A lone tryptophan, set on a helix beside several acidic residues, distinguished this site on an HTH merR-type domain-containing protein. A proline-rich loop and a second helix bearing tyrosine and glutamine completed the surface facing the nanobody binder. All structures were computed, and every effect described here rests on a model's assessment of the interface, not on measurement.

Target sequence: MVRRGTGMTIKEVSEQLEITQDTLRYYEKVGMIPPVTRTERGIRDYQEEDLEWVKLATCMRNAGLPVKVMIDYLNLYQQGNSTIQARCKLLKEQREKLLEQRKQIEETLERLNYKIARYEVAVETGKLTWDKE

Starting nanobody: QVKLQQSGGGLVQPGGSLRLSCAASESISSSSVLGWYRQAPGNQRELVATINFNGKTNYADSVKGRFTISRDNAKNTVYLQMNNLEPGDTAVYYCNLRRLRAFGGPREYWGQGTQVTVSS

Folding the sequences together gives this model.
């Protein structure tokens, strides 16, 4: 098998970043990332620039940000400096959503830690008790 | 690091046509946006046309219907076909490449400029 590219195949990216090949194809298909560089035979040949976009898309998806937001950002970015204010507004809105998610996770973790502490005592005593009864 | 070499241009009568070419010294990245700008003496450089990596084009109102931007990634070249030229189109035309990055700012490169003169 002869590859003419200098980058990574979709299989190599999938293995390295622990992202399925279907997800990588999806990112490109829906416009979450720019078109990926191809070899002369039409095979994806991920350059460092392509990998950076994949990493950003994955990070935002893992945080639960909507696919549409990512598409809108890329479309605005392509338009140049005239959209800097719109891009800033979009990013600020996403920051606020992430901060709310973090707060909710912190609250849940605090409740879980309390429950764990009670069970650690119960493991030693054989009996589960609560402080605020 | 990316060099943009322009060609075409020159003197033409009103109503005439010209085709500008701009060849990149390196392969045009799939994440690159290409464009043409122009600057008349005493004026600021203004956008004429852009073409996105998805093939979507955008034109200044003053040139819509008369100018066409296109790209040939196999030849690393962007073109501007200018039809029905008017004296107001007289300017130095610059090609532009913006390489978009997911992290950090875009890289921007400019051609050397090509004079277009519409005589009248």

Residues were numbered sequentially along each chain, without an antibody scheme. Initially, CDR1 lay against target Pro34 and Pro35, CDR2 bridged those prolines and target Leu74 and Gln78, and CDR3 spanned both helices. Each mutant was made from, and compared with, the baseline, meaning the best design up to that point.

## Mutant 1: Leu100

According to the model, serine in place of Leu100 likely diminished binding greatly, and it was not kept. The CDR3 leucine had rested against target Tyr77 and Gln78. The mutant could not be placed reliably, so the loss of nonpolar bulk was only an inferred cause.

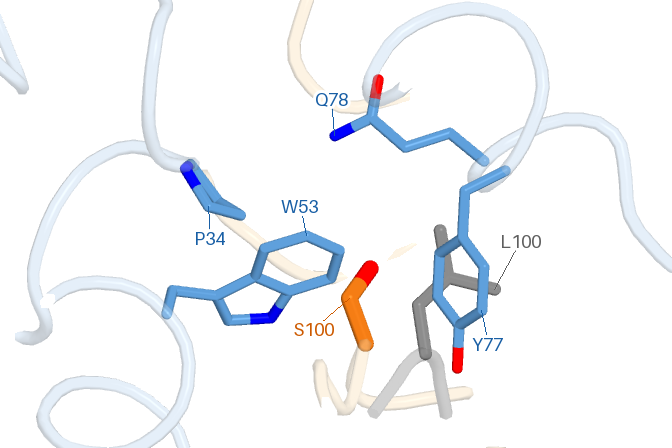
Serine in place of Leu100 near target Trp53, Tyr77 and Gln78, with the old side chain gray, the new one orange and target residues blue. Each close-up shows one of several predicted models, with close polar atoms joined by dashes; only those that persist from model to model count as bonds in the text.

## Mutant 2: Phe103

With methionine in place of Phe103, the predicted interface was plausibly as stable as before, and the baseline stood. The CDR3 ring had covered target Glu52 and Leu56, whereas methionine only grazed Glu52. A new backbone hydrogen bond from binder Gly104 to target Tyr77 may have compensated.

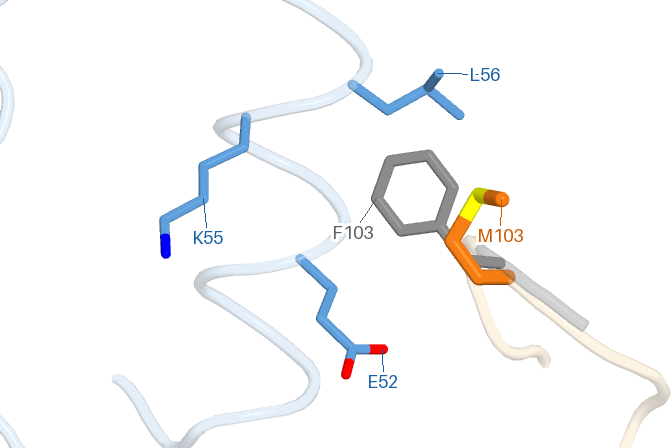
Methionine in place of Phe103, beside target Glu52, Lys55 and Leu56.

## Mutant 3: Ser30

Leucine in place of Ser30 was probably indistinguishable from the baseline in predicted binding and was not adopted. This CDR1 position lost its hydrogen bond to the backbone of target Pro35 but still leaned on that proline, suggesting that the bond was dispensable.

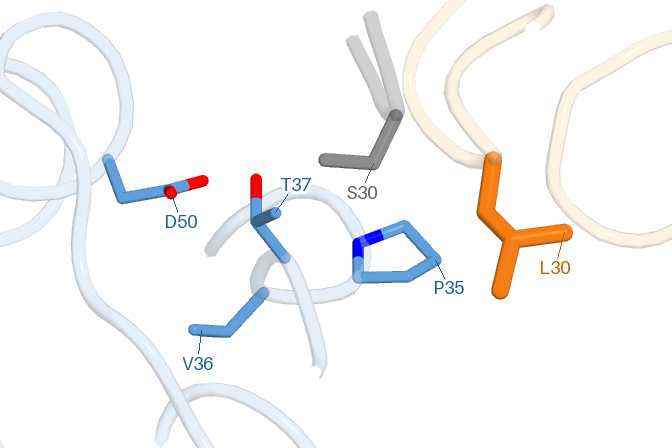
Leucine in place of Ser30, beside target Pro35, Val36 and Thr37.

## Mutant 4: Asn54 and Gly105

The model indicated that glutamate in place of Asn54, with proline in place of Gly105, likely enhanced binding, and both were carried forward. In CDR2, asparagine had brushed target Gln78 and glutamate found no consistent partner, while the CDR3 position stayed marginal to target Tyr77. Hydrogen bonds appeared elsewhere, from binder Ser30 to the target Thr37 backbone and from the binder Gly104 backbone to target Tyr77. Proline may have stiffened CDR3, but neither substitution was tested alone.

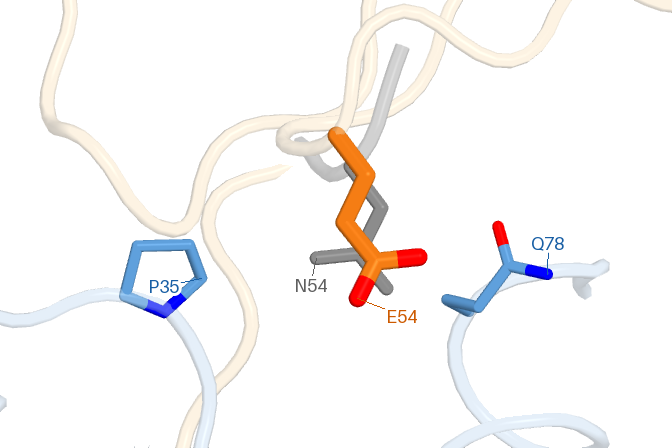
Glutamate in place of Asn54, with target Pro35 and Gln78.

## Mutant 5: Ser31

The modelled interface with arginine in place of Ser31 was plausibly more stable, and this mutant became the baseline. Serine had touched only target Pro34. Arginine kept that contact, hydrogen-bonded to target Thr37 and formed salt bridges with target Glu49 and Asp50. Its length and positive charge apparently let CDR1 reach the acidic patch. Binder Ser30 shifted off target Pro35, and binder Phe53 gained a backbone hydrogen bond to target Gln78.

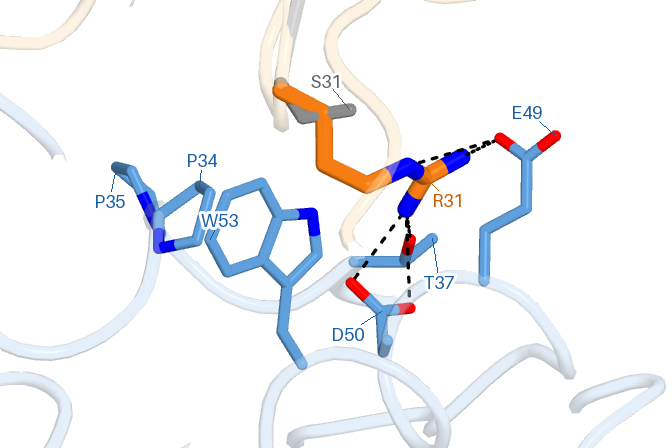
Arginine in place of Ser31, among target Pro34, Thr37, Glu49 and Asp50.

## Mutant 6: Ala102 and Pro106

Tryptophan in place of Ala102, with valine in place of Pro106, probably made the predicted complex far looser, and both were discarded. In CDR3, alanine had nestled among target Glu52, Trp53 and Leu56, and proline against target Tyr77. No dependable binding geometry emerged. Crowding by tryptophan or loss of proline's rigidity could have been responsible.

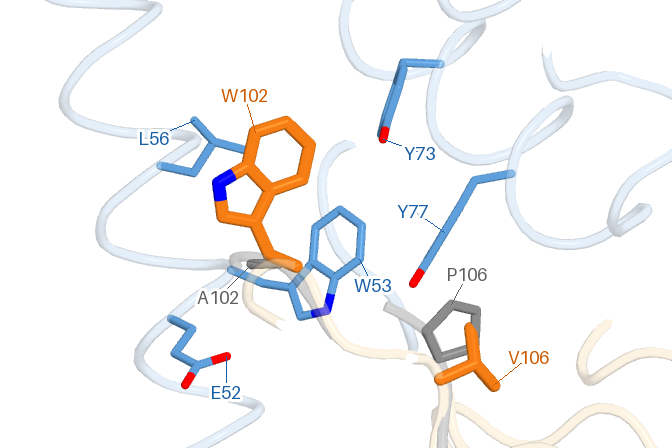
Tryptophan in place of Ala102 and valine in place of Pro106, with target Glu52, Trp53, Leu56 and Tyr77.

## Mutant 7: Glu54 and Ala102

By the model's account, arginine in place of Glu54 and glycine in place of Ala102 likely diminished binding, so the baseline remained. Glutamate had by then acquired a hydrogen bond to target Gln78, whereas arginine merely skimmed target Gly31. Glycine exchanged alanine's packing against the target helix for a backbone hydrogen bond to Glu52. Either loss could have mattered, as could the reduced contact made by binder Asn52 and Phe53.

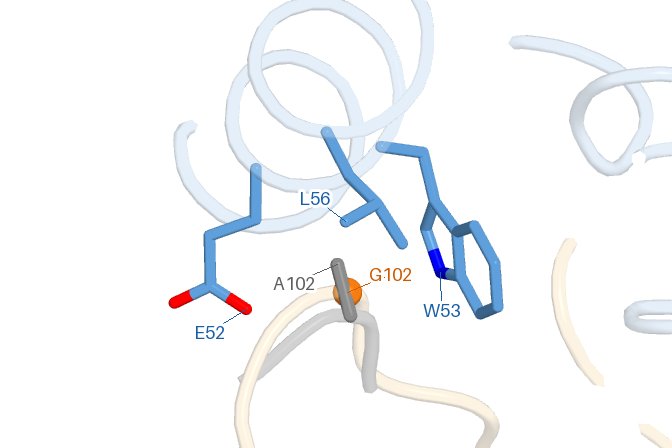
Glycine in place of Ala102, facing target Glu52, Trp53 and Leu56.

## Mutant 8: Ser30 and Arg31

With methionine in place of Ser30 and tyrosine in place of Arg31, the computed interface was plausibly much less stable, and neither was retained. Both positions lost their hydrogen bonds to target Thr37, although methionine still lay against it. Tyrosine made no lasting contact. Losing arginine's salt bridges was a likely cause, even though binder Arg99 picked up target Thr37 and Asp50.

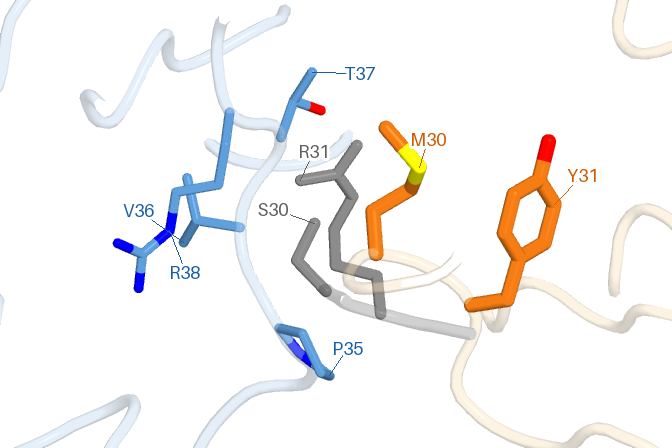
Methionine in place of Ser30 and tyrosine in place of Arg31 near target Pro35, Val36 and Thr37, with the old binder overlaid on the new pose.

## Mutant 9: Leu100

Valine in place of Leu100 probably left predicted binding far weaker, and it was set aside. Valine touched target Trp53, Tyr77 and Gln78 but lacked the backbone hydrogen bond to Trp53 that leucine made in this baseline. Binder Phe53 also lost its bond to target Gln78. The shorter, β-branched side chain may have changed how the loop sat.

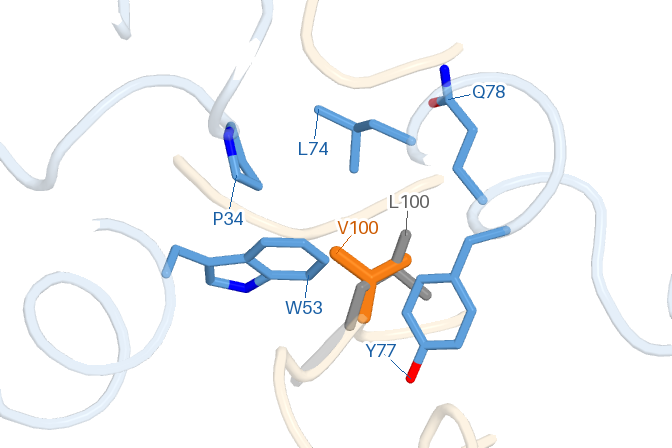
Valine in place of Leu100, among target Trp53, Leu74, Tyr77 and Gln78.

## Mutant 10: Asn52

In the model, threonine in place of Asn52 likely enhanced binding, and it entered the baseline. Both residues lay against target Gln78, so the contacts did not explain the gain. Threonine's preference for extended backbones may have steadied CDR2.

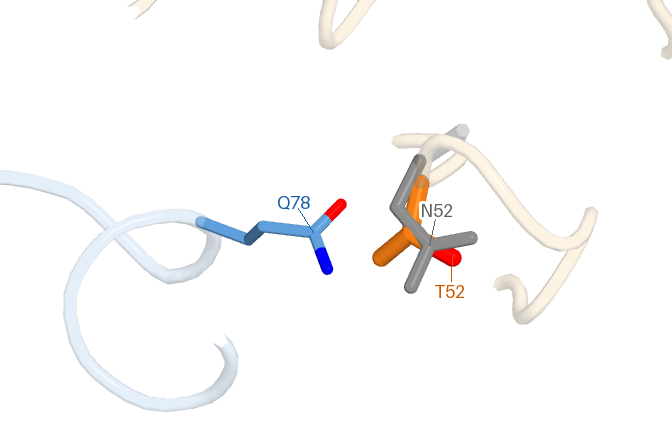
Threonine in place of Asn52, beside target Gln78.

## Mutant 11: Ser30 and Leu100

The predicted interface with proline in place of Ser30 and methionine in place of Leu100 was plausibly far less stable, and the pair was dropped. Proline lay along target Pro35, Val36 and Thr37 but could not donate serine's hydrogen bond to Thr37. Methionine still met target Tyr77 and Gln78, without the backbone bond to target Trp53. Binder Phe53 also withdrew from target Pro34 and Leu74, suggesting a wider disturbance.

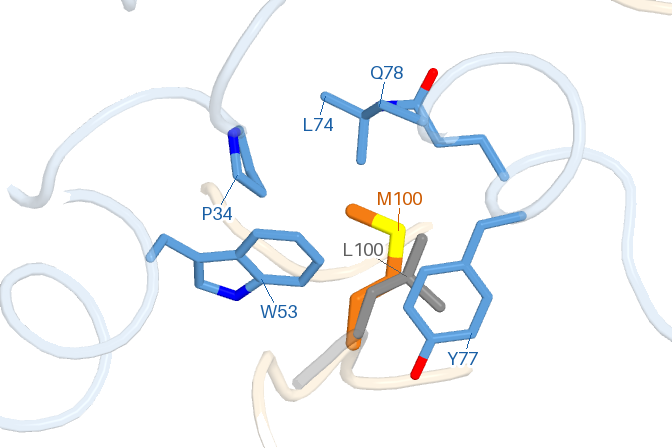
Methionine in place of Leu100 in the double mutant, with target Pro34, Trp53, Tyr77 and Gln78.

## Mutant 12: Leu100

Methionine in place of Leu100, alone, probably gave a looser modelled complex than the baseline, which stood. The backbone bond to target Trp53 and contact with target Tyr77 survived, but packing against target Gln78 did not. The flexible, unbranched chain seemingly fitted less well than leucine.

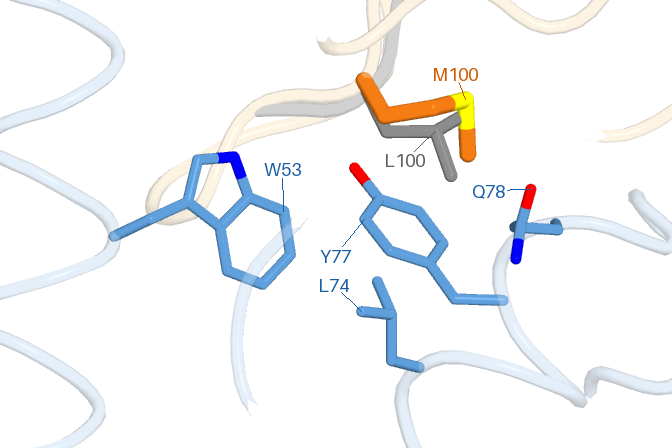
Methionine in place of Leu100, with target Trp53, Leu74, Tyr77 and Gln78.

## Mutant 13: Arg107

The model suggested that tyrosine in place of Arg107 likely had no effect on binding, and it was not taken up. A CDR3 salt bridge with target Glu49 gave way to a glancing contact, while binder Ser30 and Phe53 rearranged their contacts. The bridge may have been redundant, since binder Arg31 and Arg99 engaged the same glutamate.

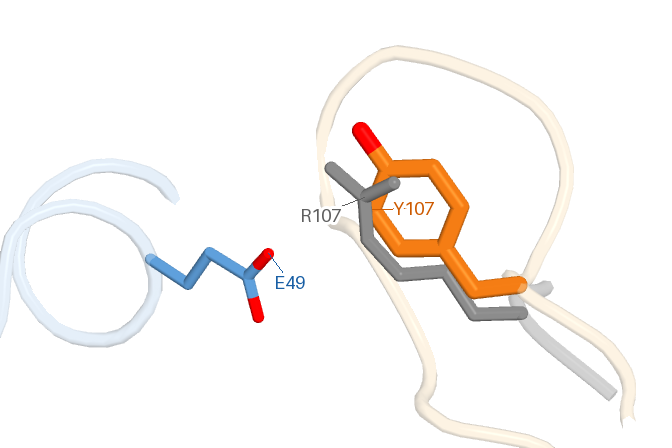
Tyrosine in place of Arg107, near target Glu49.

## Mutant 14: Arg101 and Ala102

With valine in place of Arg101 and isoleucine in place of Ala102, the computed interface was plausibly much less stable, and the baseline was retained. Arginine had rested on target Glu49 and bonded through its backbone to target Tyr77, while alanine fitted against target Glu52, Trp53 and Leu56. The mutant's placement was uncertain. Adjacent β-branched residues may have strained CDR3 or crowded the helix.

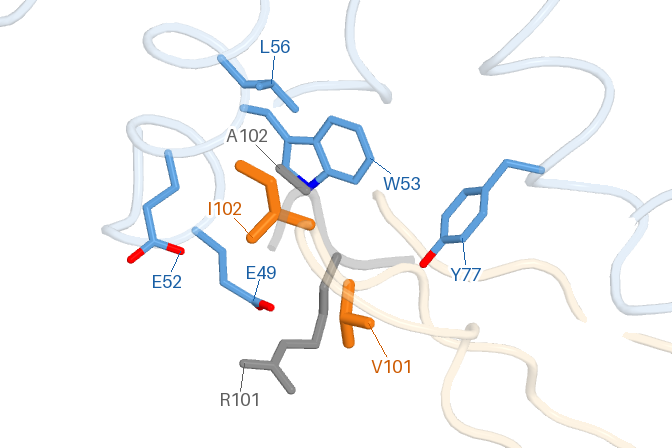
Valine in place of Arg101 and isoleucine in place of Ala102, with target Glu49, Trp53, Leu56 and Tyr77.

## Mutant 15: Arg98

According to the prediction, alanine in place of Arg98 likely diminished binding, and it was not kept. The CDR3 arginine had hydrogen-bonded to the backbone of target Gln78, which alanine could not reach. Exposed carbonyls near that helix's end presumably suited a long, positively charged donor. Binder Phe53 also lost contact with target Pro34 and Leu74.

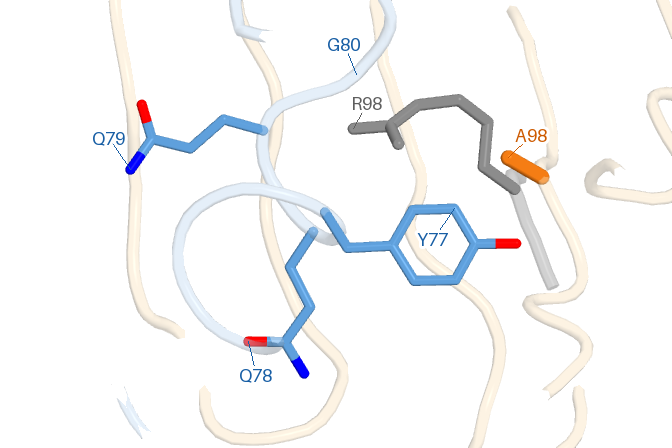
Alanine in place of Arg98, near target Gln78, Gln79 and Gly80.

## Mutant 16: Ser30 and Phe53

Alanine in place of Ser30, with tyrosine in place of Phe53, probably loosened predicted binding greatly, and both were discarded. Alanine forfeited the hydrogen bond to target Thr37. Tyrosine still touched target Pro34, Pro35 and Gln78 but lost target Leu74 and the backbone bond to Gln78. Its hydroxyl may have suited this nonpolar patch poorly, although the two effects were not separated.

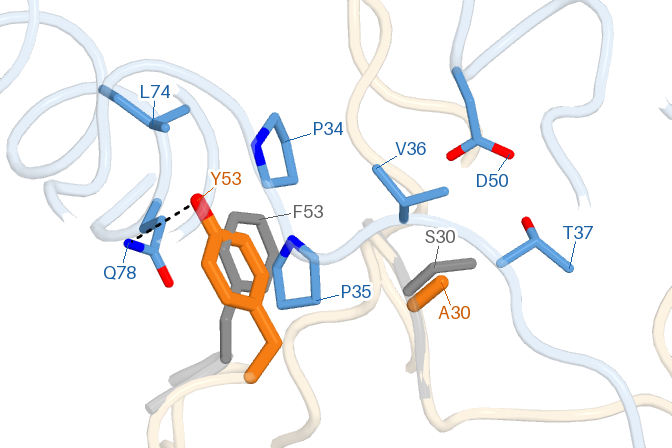
Alanine in place of Ser30 and tyrosine in place of Phe53, with target Pro34, Pro35, Thr37, Leu74 and Gln78.

## Mutant 17: Phe53 and Arg101

The modelled interface with tryptophan in place of Phe53 and tyrosine in place of Arg101 was plausibly as stable as before, leaving the baseline unchanged. Tryptophan preserved the contacts with target Pro34, Pro35, Leu74 and Gln78, and tyrosine those with target Glu49 and Tyr77. This continuity may explain the tolerance, although binder Arg31 and Arg107 lost their salt bridges to target Glu49.

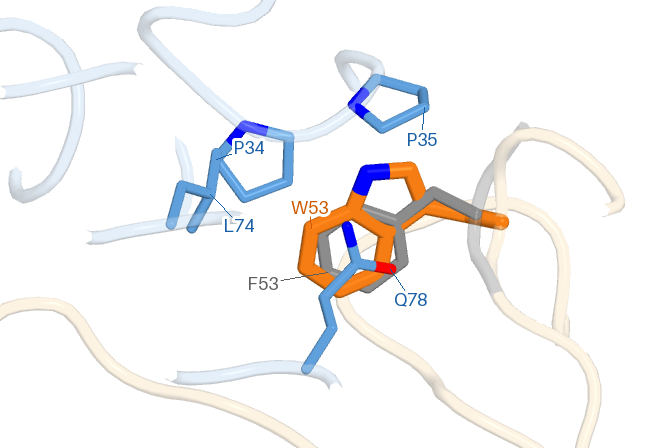
Tryptophan in place of Phe53, among target Pro34, Pro35, Leu74 and Gln78.

## Final design and target preferences

Mutant 10 was the best design, with a confidently modelled interface and far better predicted binding than the start. It carried arginine in place of Ser31, threonine in place of Asn52, glutamate in place of Asn54 and proline in place of Gly105.

Final nanobody: QVKLQQSGGGLVQPGGSLRLSCAASESISSRSVLGWYRQAPGNQRELVATITFEGKTNYADSVKGRFTISRDNAKNTVYLQMNNLEPGDTAVYYCNLRRLRAFGPPREYWGQGTQVTVSS

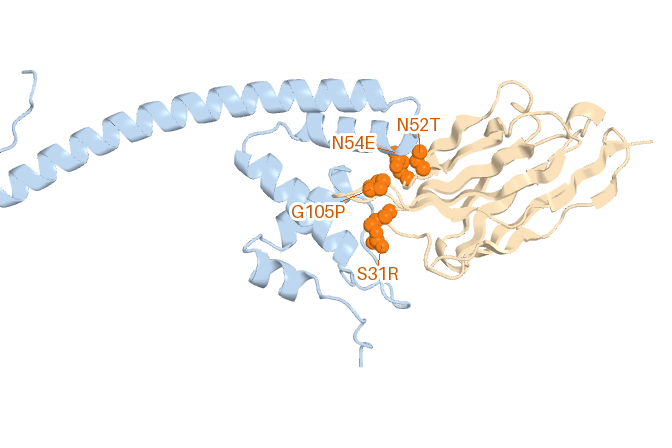
The final complex, with the target pale blue, the binder pale orange and side chains differing from the start as orange spheres.

The predictions favored a closely fitted nonpolar center. This comprised binder Leu100 against target Tyr77 and Gln78, binder Ala102 against target Trp53 and Leu56, and phenylalanine or possibly tryptophan at binder position 53, spanning the target's prolines and Leu74. Around it, they favored binder Arg31 reaching target Glu49 and Asp50, and binder Arg98 bonding to the target Gln78 backbone. Binder Thr52 and the Glu54 and Pro105 pair also helped, for less evident reasons.

Binder positions 103 and 107 tolerated the replacements tried, and position 30 accepted leucine. The predictions argued most directly against replacing binder Leu100, even with valine or methionine, and against truncating binder Arg98. On evidence from paired substitutions only, they also disfavored enlarging or removing the methyl group of binder Ala102, and placing tyrosine at binder position 31 or 53.